# Reshaping a minibinder against a NADAR antitoxin

The surface this binder covered was a largely helical patch, with tryptophan, proline, methionine, valine and cysteine at its greasy centre and charged side chains around the rim. It belongs to a DarT1-associated NADAR antitoxin family protein from Apilactobacillus, and the sequence shown may be just one domain.

Target: MNRMAKREVFLVSSKNEFLKEQVQFDWARMKDKQQRKQISVKNLHNAYLQYNEHSQILEVSTASQNKLGKAASAFNLDIKTTHGIFTVEQLFQASKNFELSGTNEKLLYGSSQQAKKSVKHKQKNDRLINFKLFGHAYPLTPKTLFYNYLYCNAMWQNPELAMQIVKYDVFTDINFNDKYGINCQAEACSIFTSLCRKLELEKALSSFNNFKKLVYGKQY

Starting binder: MTLYDRLMKIAGSPKKLFAILTGKPLKSNEDSREFLKLLGETYEKTKNFSDGEIKEYIKKLLEKR

In silico complex, binder last:
Amino acid sequence: MNRMAKREVFLVSSKNEFLKEQVQFDWARMKDKQQRKQISVKNLHNAYLQYNEHSQILEVSTASQNKLGKAASAFNLDIKTTHGIFTVEQLFQASKNFELSGTNEKLLYGSSQQAKKSVKHKQKNDRLINFKLFGHAYPLTPKTLFYNYLYCNAMWQNPELAMQIVKYDVFTDINFNDKYGINCQAEACSIFTSLCRKLELEKALSSFNNFKKLVYGKQY
Amino acid sequence: MTLYDRLMKIAGSPKKLFAILTGKPLKSNEDSREFLKLLGETYEKTKNFSDGEIKEYIKKLLEKR
């Protein structure tokens, strides 16, 4: 009981809809953090596969033992911009626009881990008012919209990786706890794969408004 | 086996499927983006196909090349 955990599993259905499901599994109890996460991923995947034996599952995180899952992590996945090449995580954290302190573009020049840690500390004492990236403002709602738009654009810029990712119909991120977190790279992968199978990728990524409409306006 | 796996088993690989669908090798990022579009189209066309029907579909595409 004190070893049981729950994580959301993100999937693409036979009708090509992106969905999510809670899965209960054993969280590994050991001192080594890396081994603990790797074993916990295996336990999560086995718990899901017990009832879904033909699913193709990918862990999308730095903890993944699959090279594709590591490369697809927002901490490793690059976006080419007019201002340089940055990870999804760097851009996401640097785009957070706070009421008192504004944005912090210096986060683009540290690590993805440093960017996340710095912003987490700042959010304790400052209110997020929107996202601002390269002169454009983006809304806070729907809560996952900006992150998923950013991630799907990054994956589209890396189409050799993308064509390997769309093989999978189930995605996990062992680091994501829906009780405490909002944005999940595994959900973004399920959205990308769904859009691919529905012939909607190019339209969804042609504009922010088209992405919002296709991903948040209709569930089908 | 997923529809993706069935398609790739019959076509041989993603690169071979791309060549079957387009008549050219998959080499560039632009080709990879085109493949993603073509994969979606192929999914829609083959979603209710048996393995035999997928084999016949692939055979007909090769005959057009």

All structures were computer models, and every effect on binding was predicted from their interfaces rather than measured.

The 65-residue binder, the first lead, leaned mostly on its third helix. There, Leu36 sat among the target's Trp156, Ala162, Met163, Val166 and Cys196. Every change below was made in the binder.

## Round 1: Asp5Asn and Lys37Pro

Asp5Asn with Lys37Pro was predicted to be very harmful. Asp5, in the first helix, had only grazed the target's Gln56, and Lys37, in the third, had only grazed its Leu199 and Glu202. The variant could not be placed reliably. With so little contact at stake, a plausible cause was proline disrupting the main binding helix.

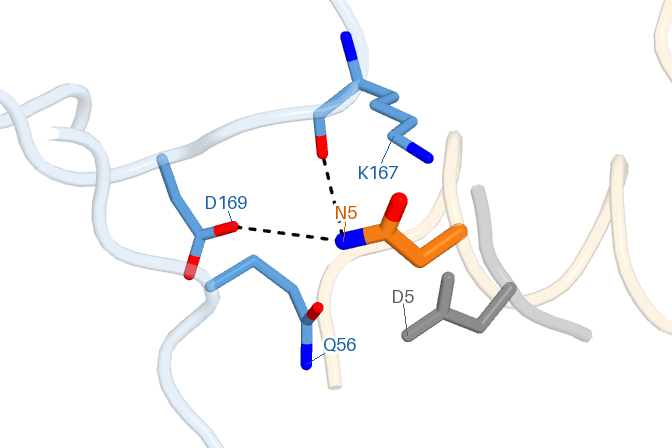
Asp5Asn near the target's Gln56, Lys167 and Asp169, with the old side chain gray, the new one orange and target residues blue. These views use one predicted model apiece and draw its polar contacts as dashes; the text goes by what most predictions agree on, which may be fewer bonds.

## Round 2: Asn29Lys and Arg33Lys

Asn29Lys and Arg33Lys together scored above the starting design, and the variant became the current lead. Both sat early in the third helix. Lys29 kept the asparagine's contact with the target's Pro159 and added a hydrogen bond to the backbone of Gln157. Lys33 still lay against the target's Trp156 and Pro159, but lost arginine's hydrogen bond to the Trp156 backbone. Lysine may suit this edge because its carbon chain can cover rings while its charged tip stays exposed.

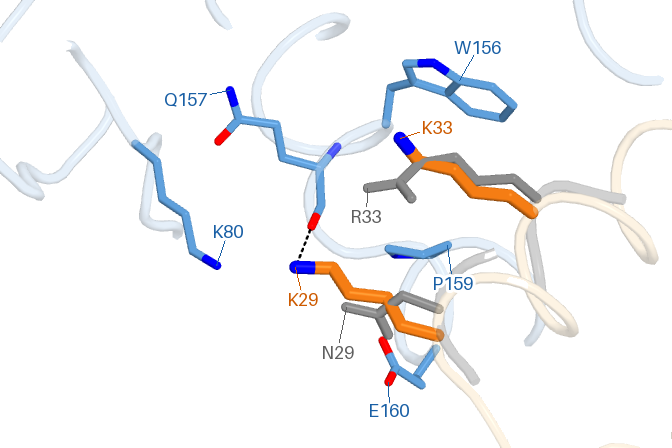
Arg33Lys and Asn29Lys beside the target's Trp156, Gln157, Pro159 and Glu160.

## Round 3: Phe35Leu and Tyr43Arg

Phe35Leu plus Tyr43Arg was expected to hurt badly. Leu35 still met the target's Met163, while Arg43, further along the third helix, touched the target's Arg197 without tyrosine's hydrogen bond. Elsewhere, the binder's Leu26, Lys29 and Leu36 lost contact with Met163, Pro159 and Val166, respectively. Losing the broad phenyl ring may have loosened the central packing.

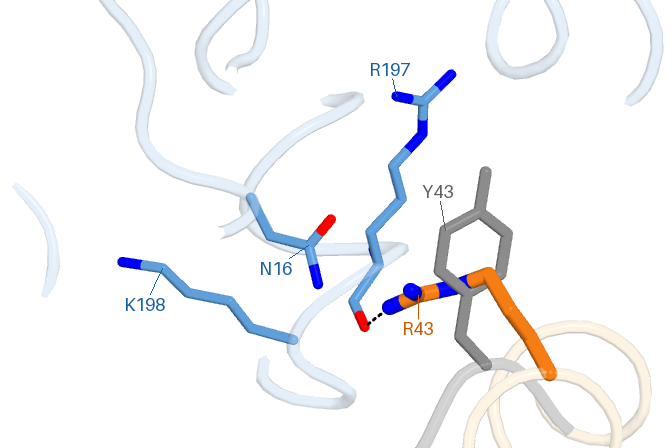
Tyr43Arg near the target's Asn16, Arg197 and Lys198.

## Round 4: Gly40Ala and Tyr43Arg

Combining Gly40Ala with Tyr43Arg gave a design expected to be a much weaker binder. Ala40 pressed against the target's Cys196 and Arg197, which glycine had only brushed, and the binder shifted. Arg43 formed a salt bridge with the target's Asp169, though close to the like-charged Arg197, and Asp5 formed one with its Lys167. However, contacts with the target's Met163, Pro159 and Glu160 were lost. Even a methyl group may have been too much at position 40.

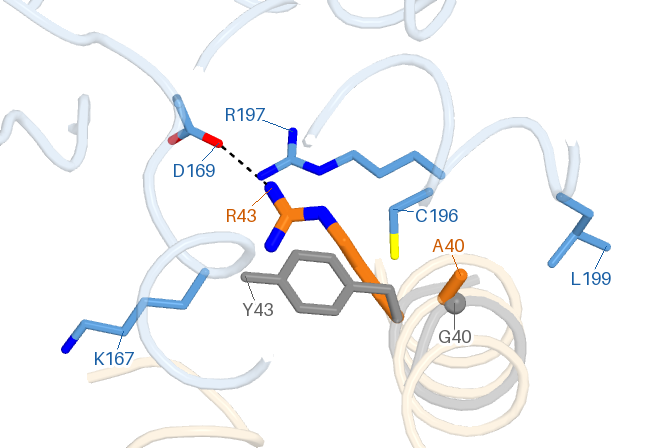
Tyr43Arg and Gly40Ala near the target's Asp169, Cys196 and Arg197, with the old binder laid onto the new pose.

## Round 5: Leu36Ile and Tyr43Phe

The variant carrying Leu36Ile and Tyr43Phe scored far below the current lead. Isoleucine, which branches closer to the backbone than leucine, no longer reached the target's Val166 or Cys196. Phe43 stayed against the target's Arg197 but had no hydroxyl for the hydrogen bond. Two conservative changes thus each cost a specific interaction, although the binder's Thr2 picked up the target's Gln56.

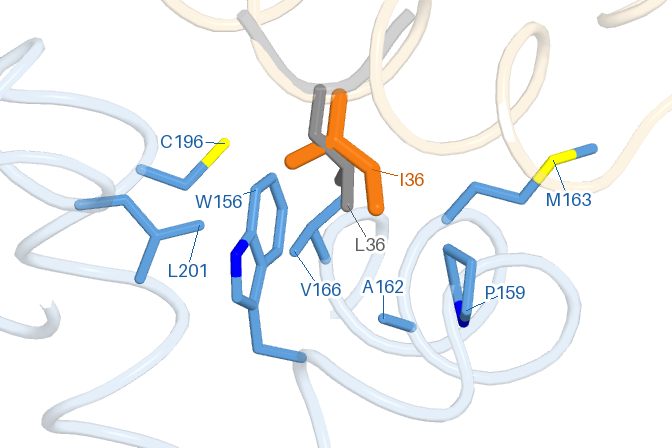
Leu36Ile among the target's Trp156, Met163, Val166 and Cys196.

## Round 6: Leu36Phe and Lys37Thr

Leu36Phe with Lys37Thr was predicted to do considerable harm. Phe36 reached the target's Phe192 and Leu201 but gave up Met163 and Val166, and Thr37 hydrogen-bonded to its Glu202. The binder moved, losing Lys29's hydrogen bond, Ser32's contact with Glu160 and Lys33's with Pro159. The larger ring probably fitted only at the expense of its neighbours.

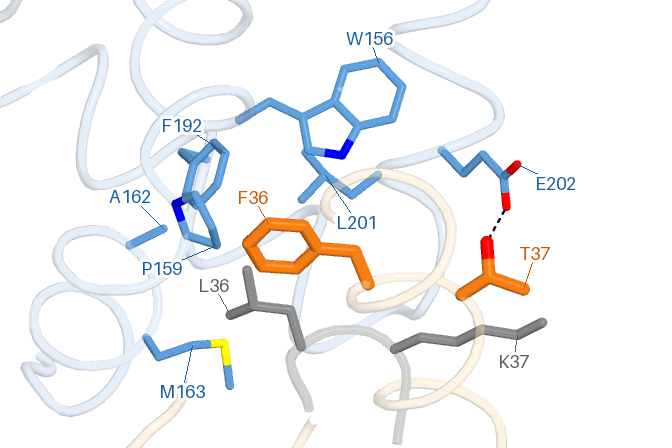
Leu36Phe and Lys37Thr near the target's Trp156, Met163, Phe192, Leu201 and Glu202.

## Round 7: Asp5Glu and Lys33Arg

Asp5Glu and the reversion Lys33Arg were together expected to hurt substantially. The longer Glu5 added a hydrogen bond to the target's Gln56. Arg33 covered the target's Trp156 and Pro159 as lysine had, without regaining its original hydrogen bond, and the binder's Leu36 lost Cys196. These modest differences did not readily explain so large a drop.

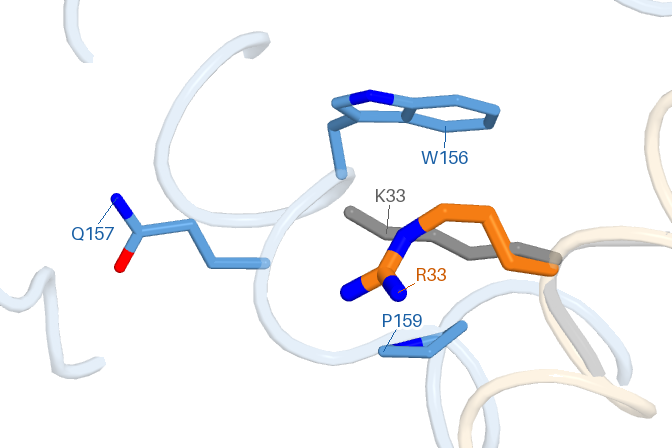
Lys33Arg beside the target's Trp156, Gln157 and Pro159.

## Round 8: Lys29Asn and Leu36Ala

Lys29Asn paired with Leu36Ala scored far below the current lead, and no dependable binding position emerged. Asparagine at 29 had been compatible with docking in the starting design, so suspicion fell on Ala36. Its lone methyl could hardly fill the space leucine had occupied between the target's Trp156, Met163 and Cys196.

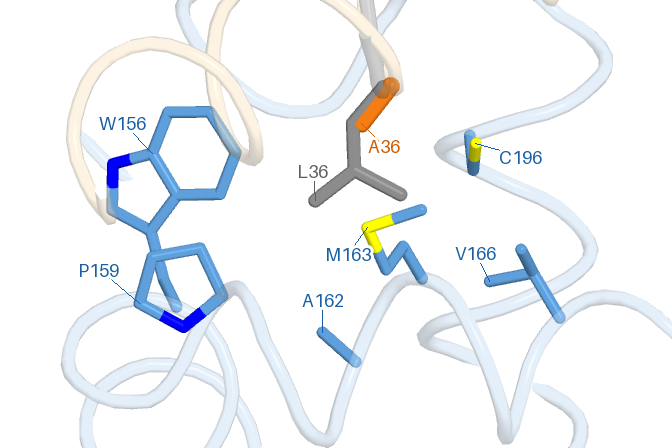
Leu36Ala among the target's Trp156, Met163, Val166 and Cys196, with the variant laid onto the earlier design's pose.

## Round 9: Asp5Ile and Glu41Asp

With Asp5Ile and Glu41Asp, the design was expected to be a far weaker binder. Asp5 had rested against the target's Gln56, and Glu41, in the third helix, against its Leu199. The new complex was too uncertain to interpret. Isoleucine offers glutamine no polar partner and aspartate is a poor helix former, but the old contacts did not settle the cause.

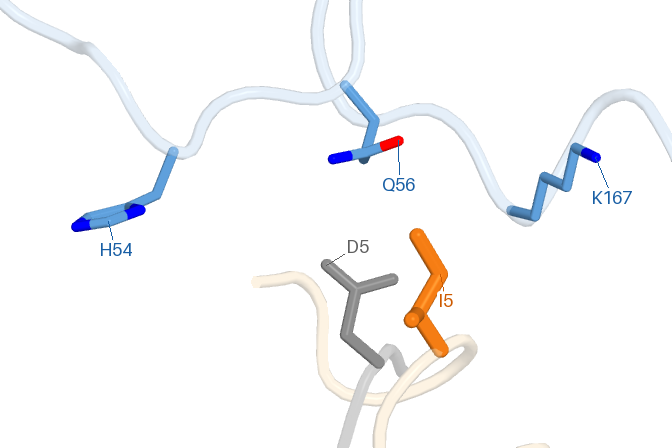
Asp5Ile near the target's His54, Gln56 and Lys167.

## Round 10: Asp5Glu and Gly40Val

Asp5Glu alongside Gly40Val was predicted to be severely harmful, and the binder's placement became unreliable. Glu5 had still allowed docking in round 7, which made Val40 the likelier culprit. Glycine lay beside the target's Cys196, Arg197 and Leu199, where a branched side chain may simply have had no room.

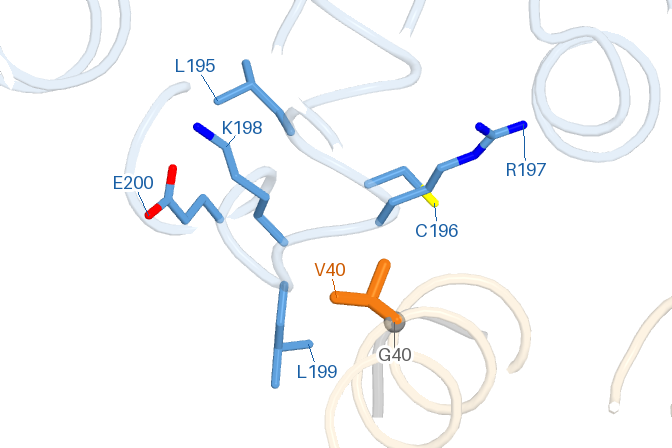
Gly40Val beside the target's Cys196, Arg197 and Leu199, with the variant laid onto the earlier design's pose.

## Round 11: Leu39Val and Tyr43Arg

Leu39Val with Tyr43Arg was expected to help, and both were carried forward. In the third helix, Leu39 had only skimmed the target's Val166 and Cys196, whereas the smaller Val39 settled against Cys196 and Arg197. Arg43 again traded tyrosine's hydrogen bond for contact with a like charge, Arg197. The binder's Pro14, in the second helix, gained the target's Met163 and Gln164, while Tyr4 left Lys167.

Tyr43Arg had also appeared in two poorly scoring variants, so its effect seemed to depend on its partner. Val39 may have let the helix seat better, but it was never tested alone.

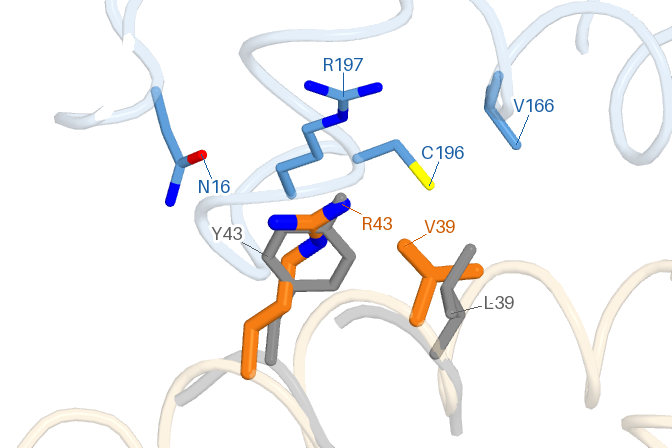
Tyr43Arg and Leu39Val near the target's Val166, Cys196 and Arg197.

## Round 12: Leu36Glu and Lys37Arg

Leu36Glu and Lys37Arg scored far below the current lead, with no trustworthy model of the complex. Arg37 preserved a positive charge at the rim, near the target's Glu202. Glu36, however, put a carboxylate where leucine had met the hydrophobic centre, and the cost of burying that charge was the more likely problem.

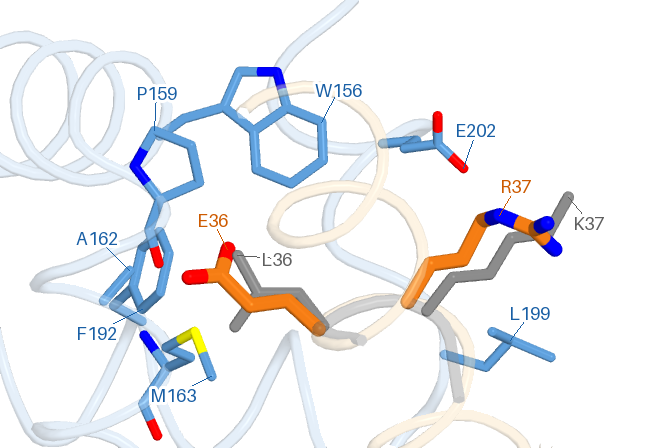
Leu36Glu and Lys37Arg near the target's Trp156, Met163, Phe192 and Glu202, with the variant laid onto the earlier design's pose.

## Round 13: Glu41Gly and Arg43Gln

Together, Glu41Gly and Arg43Gln were expected to hurt a great deal. Gly41 all but lost the target's Leu199, and Gln43 hardly reached its Arg197. The binder's first helix gained contacts with Lys167 and Asp169, but Pro14 left Met163 and Gln164, and Lys29 lost its hydrogen bond. Any relief from removing the like charge was apparently outweighed by poorer packing.

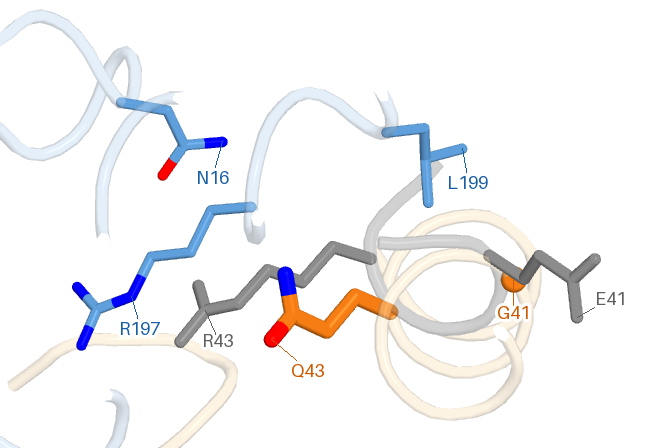
Arg43Gln and Glu41Gly near the target's Asn16, Arg197 and Leu199.

## Round 14: Leu36Ile and Gly40Glu

Leu36Ile combined with Gly40Glu was predicted to be highly harmful, and the binder found no convincing position. Ile36 had reached less of the hydrophobic centre in round 5, and Glu40 added bulk and charge beside the target's Cys196. Either could have contributed.

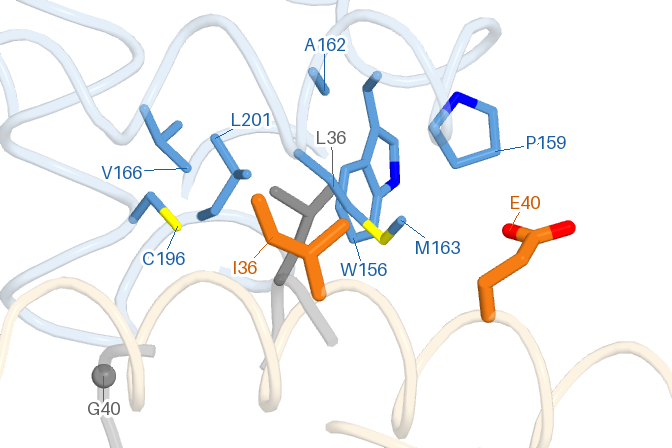
Leu36Ile and Gly40Glu near the target's Trp156, Met163, Val166 and Cys196.

## Round 15: Leu26Val and Glu41Ser

Leu26Val plus Glu41Ser gave a design expected to be a stronger binder, and it became the current lead. Val26, in the loop before the third helix, kept contact with the target's Met163, and Ser41 kept Leu199. Lys29 lost its hydrogen bond to the target's Gln157, but the binder's Gly40 gained a backbone-to-backbone hydrogen bond with Cys196. The smaller side chains may have allowed a closer approach, consistent with the poor showing of larger residues at 40.

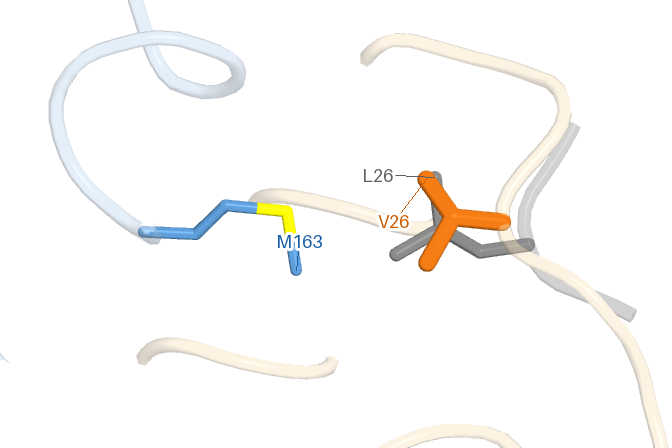
Leu26Val against the target's Met163.

## Round 16: Lys29Ile and Ser32Gln

Lys29Ile with Ser32Gln scored well below the current lead, a large drop. In the third helix, Gln32 kept serine's contacts with the target's Pro159 and Glu160, reached Met163, and hydrogen-bonded to Glu160's backbone and side chain. The binder's Lys15 also formed a salt bridge with Glu160. Ile29, though, lost Glu160 and only brushed Pro159. Lysine's reach and charge may have mattered more than the added polar bonds.

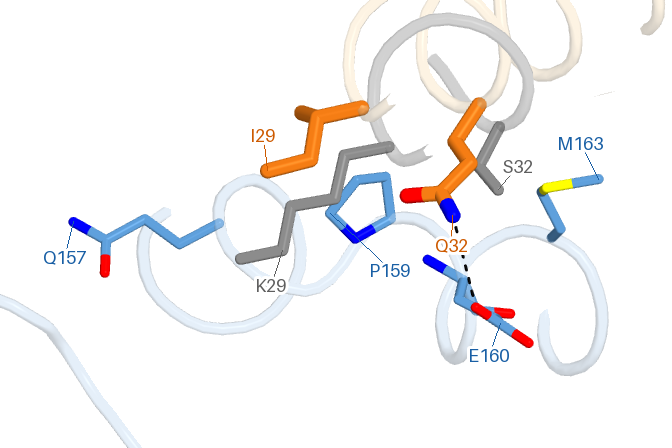
Ser32Gln and Lys29Ile near the target's Pro159, Glu160 and Met163.

## Round 17: Pro14Asn and Lys29Tyr

Pro14Asn and Lys29Tyr were predicted to be very harmful as a pair, leaving the binding mode unresolved. Pro14 had rested on the target's Met163, Gln164 and Lys167, and Lys29 on its Pro159 and Glu160. The variant replaced a compact nonpolar ring with an amide and a flexible cation with a bulky aromatic, so either site could have suffered.

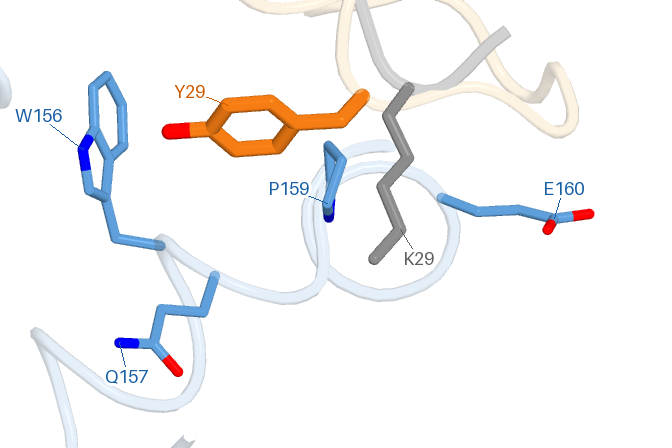
Lys29Tyr near the target's Trp156, Gln157, Pro159 and Glu160.

## What this target wants from a binder

The best design came from round 15 and carried Leu26Val, Asn29Lys, Arg33Lys, Leu39Val, Glu41Ser and Tyr43Arg. It scored far above the start, with a confidently modelled interface.

Final binder: MTLYDRLMKIAGSPKKLFAILTGKPVKSKEDSKEFLKLVGSTREKTKNFSDGEIKEYIKKLLEKR

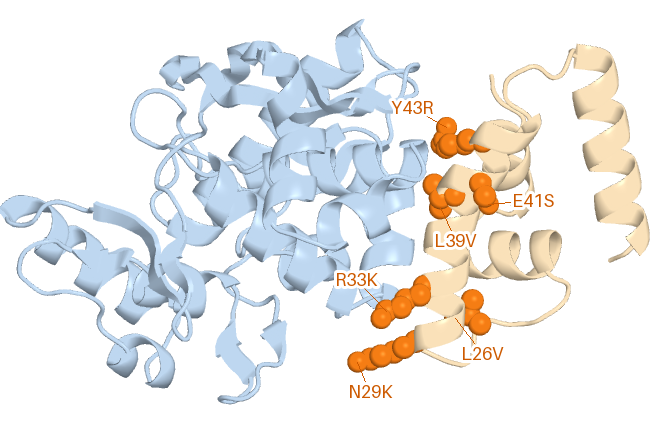
The final complex, with the target pale blue, the binder pale orange and side chains that differ from the start as orange spheres.

Since changes always came in pairs, individual preferences remained inferences. Above all, the predictions favored leucine at binder position 36, in the target's hydrophobic centre from Trp156 to Phe192 and Cys196, and glycine at 40, with its backbone bonded to Cys196. Around these, they favored nonpolar Pro14, Val26 and Phe35 covering the target's Met163, and a compact Val39 against Cys196 and Arg197.

At the rim, the preferred binder had Lys29 and a small Ser32 by the target's Pro159 and Glu160, Lys33 over Trp156, Lys37 in a salt bridge with Glu202, and Ser41 against Leu199. Arg43, alongside the target's Arg197, was favored only when introduced with Val39.

The predictions argued against smaller, larger, beta-branched or charged replacements at 36, any of the side chains tried at 40, and proline within the binding helix. Extra hydrogen bonds and salt bridges at the edge did not rescue variants that lost central packing.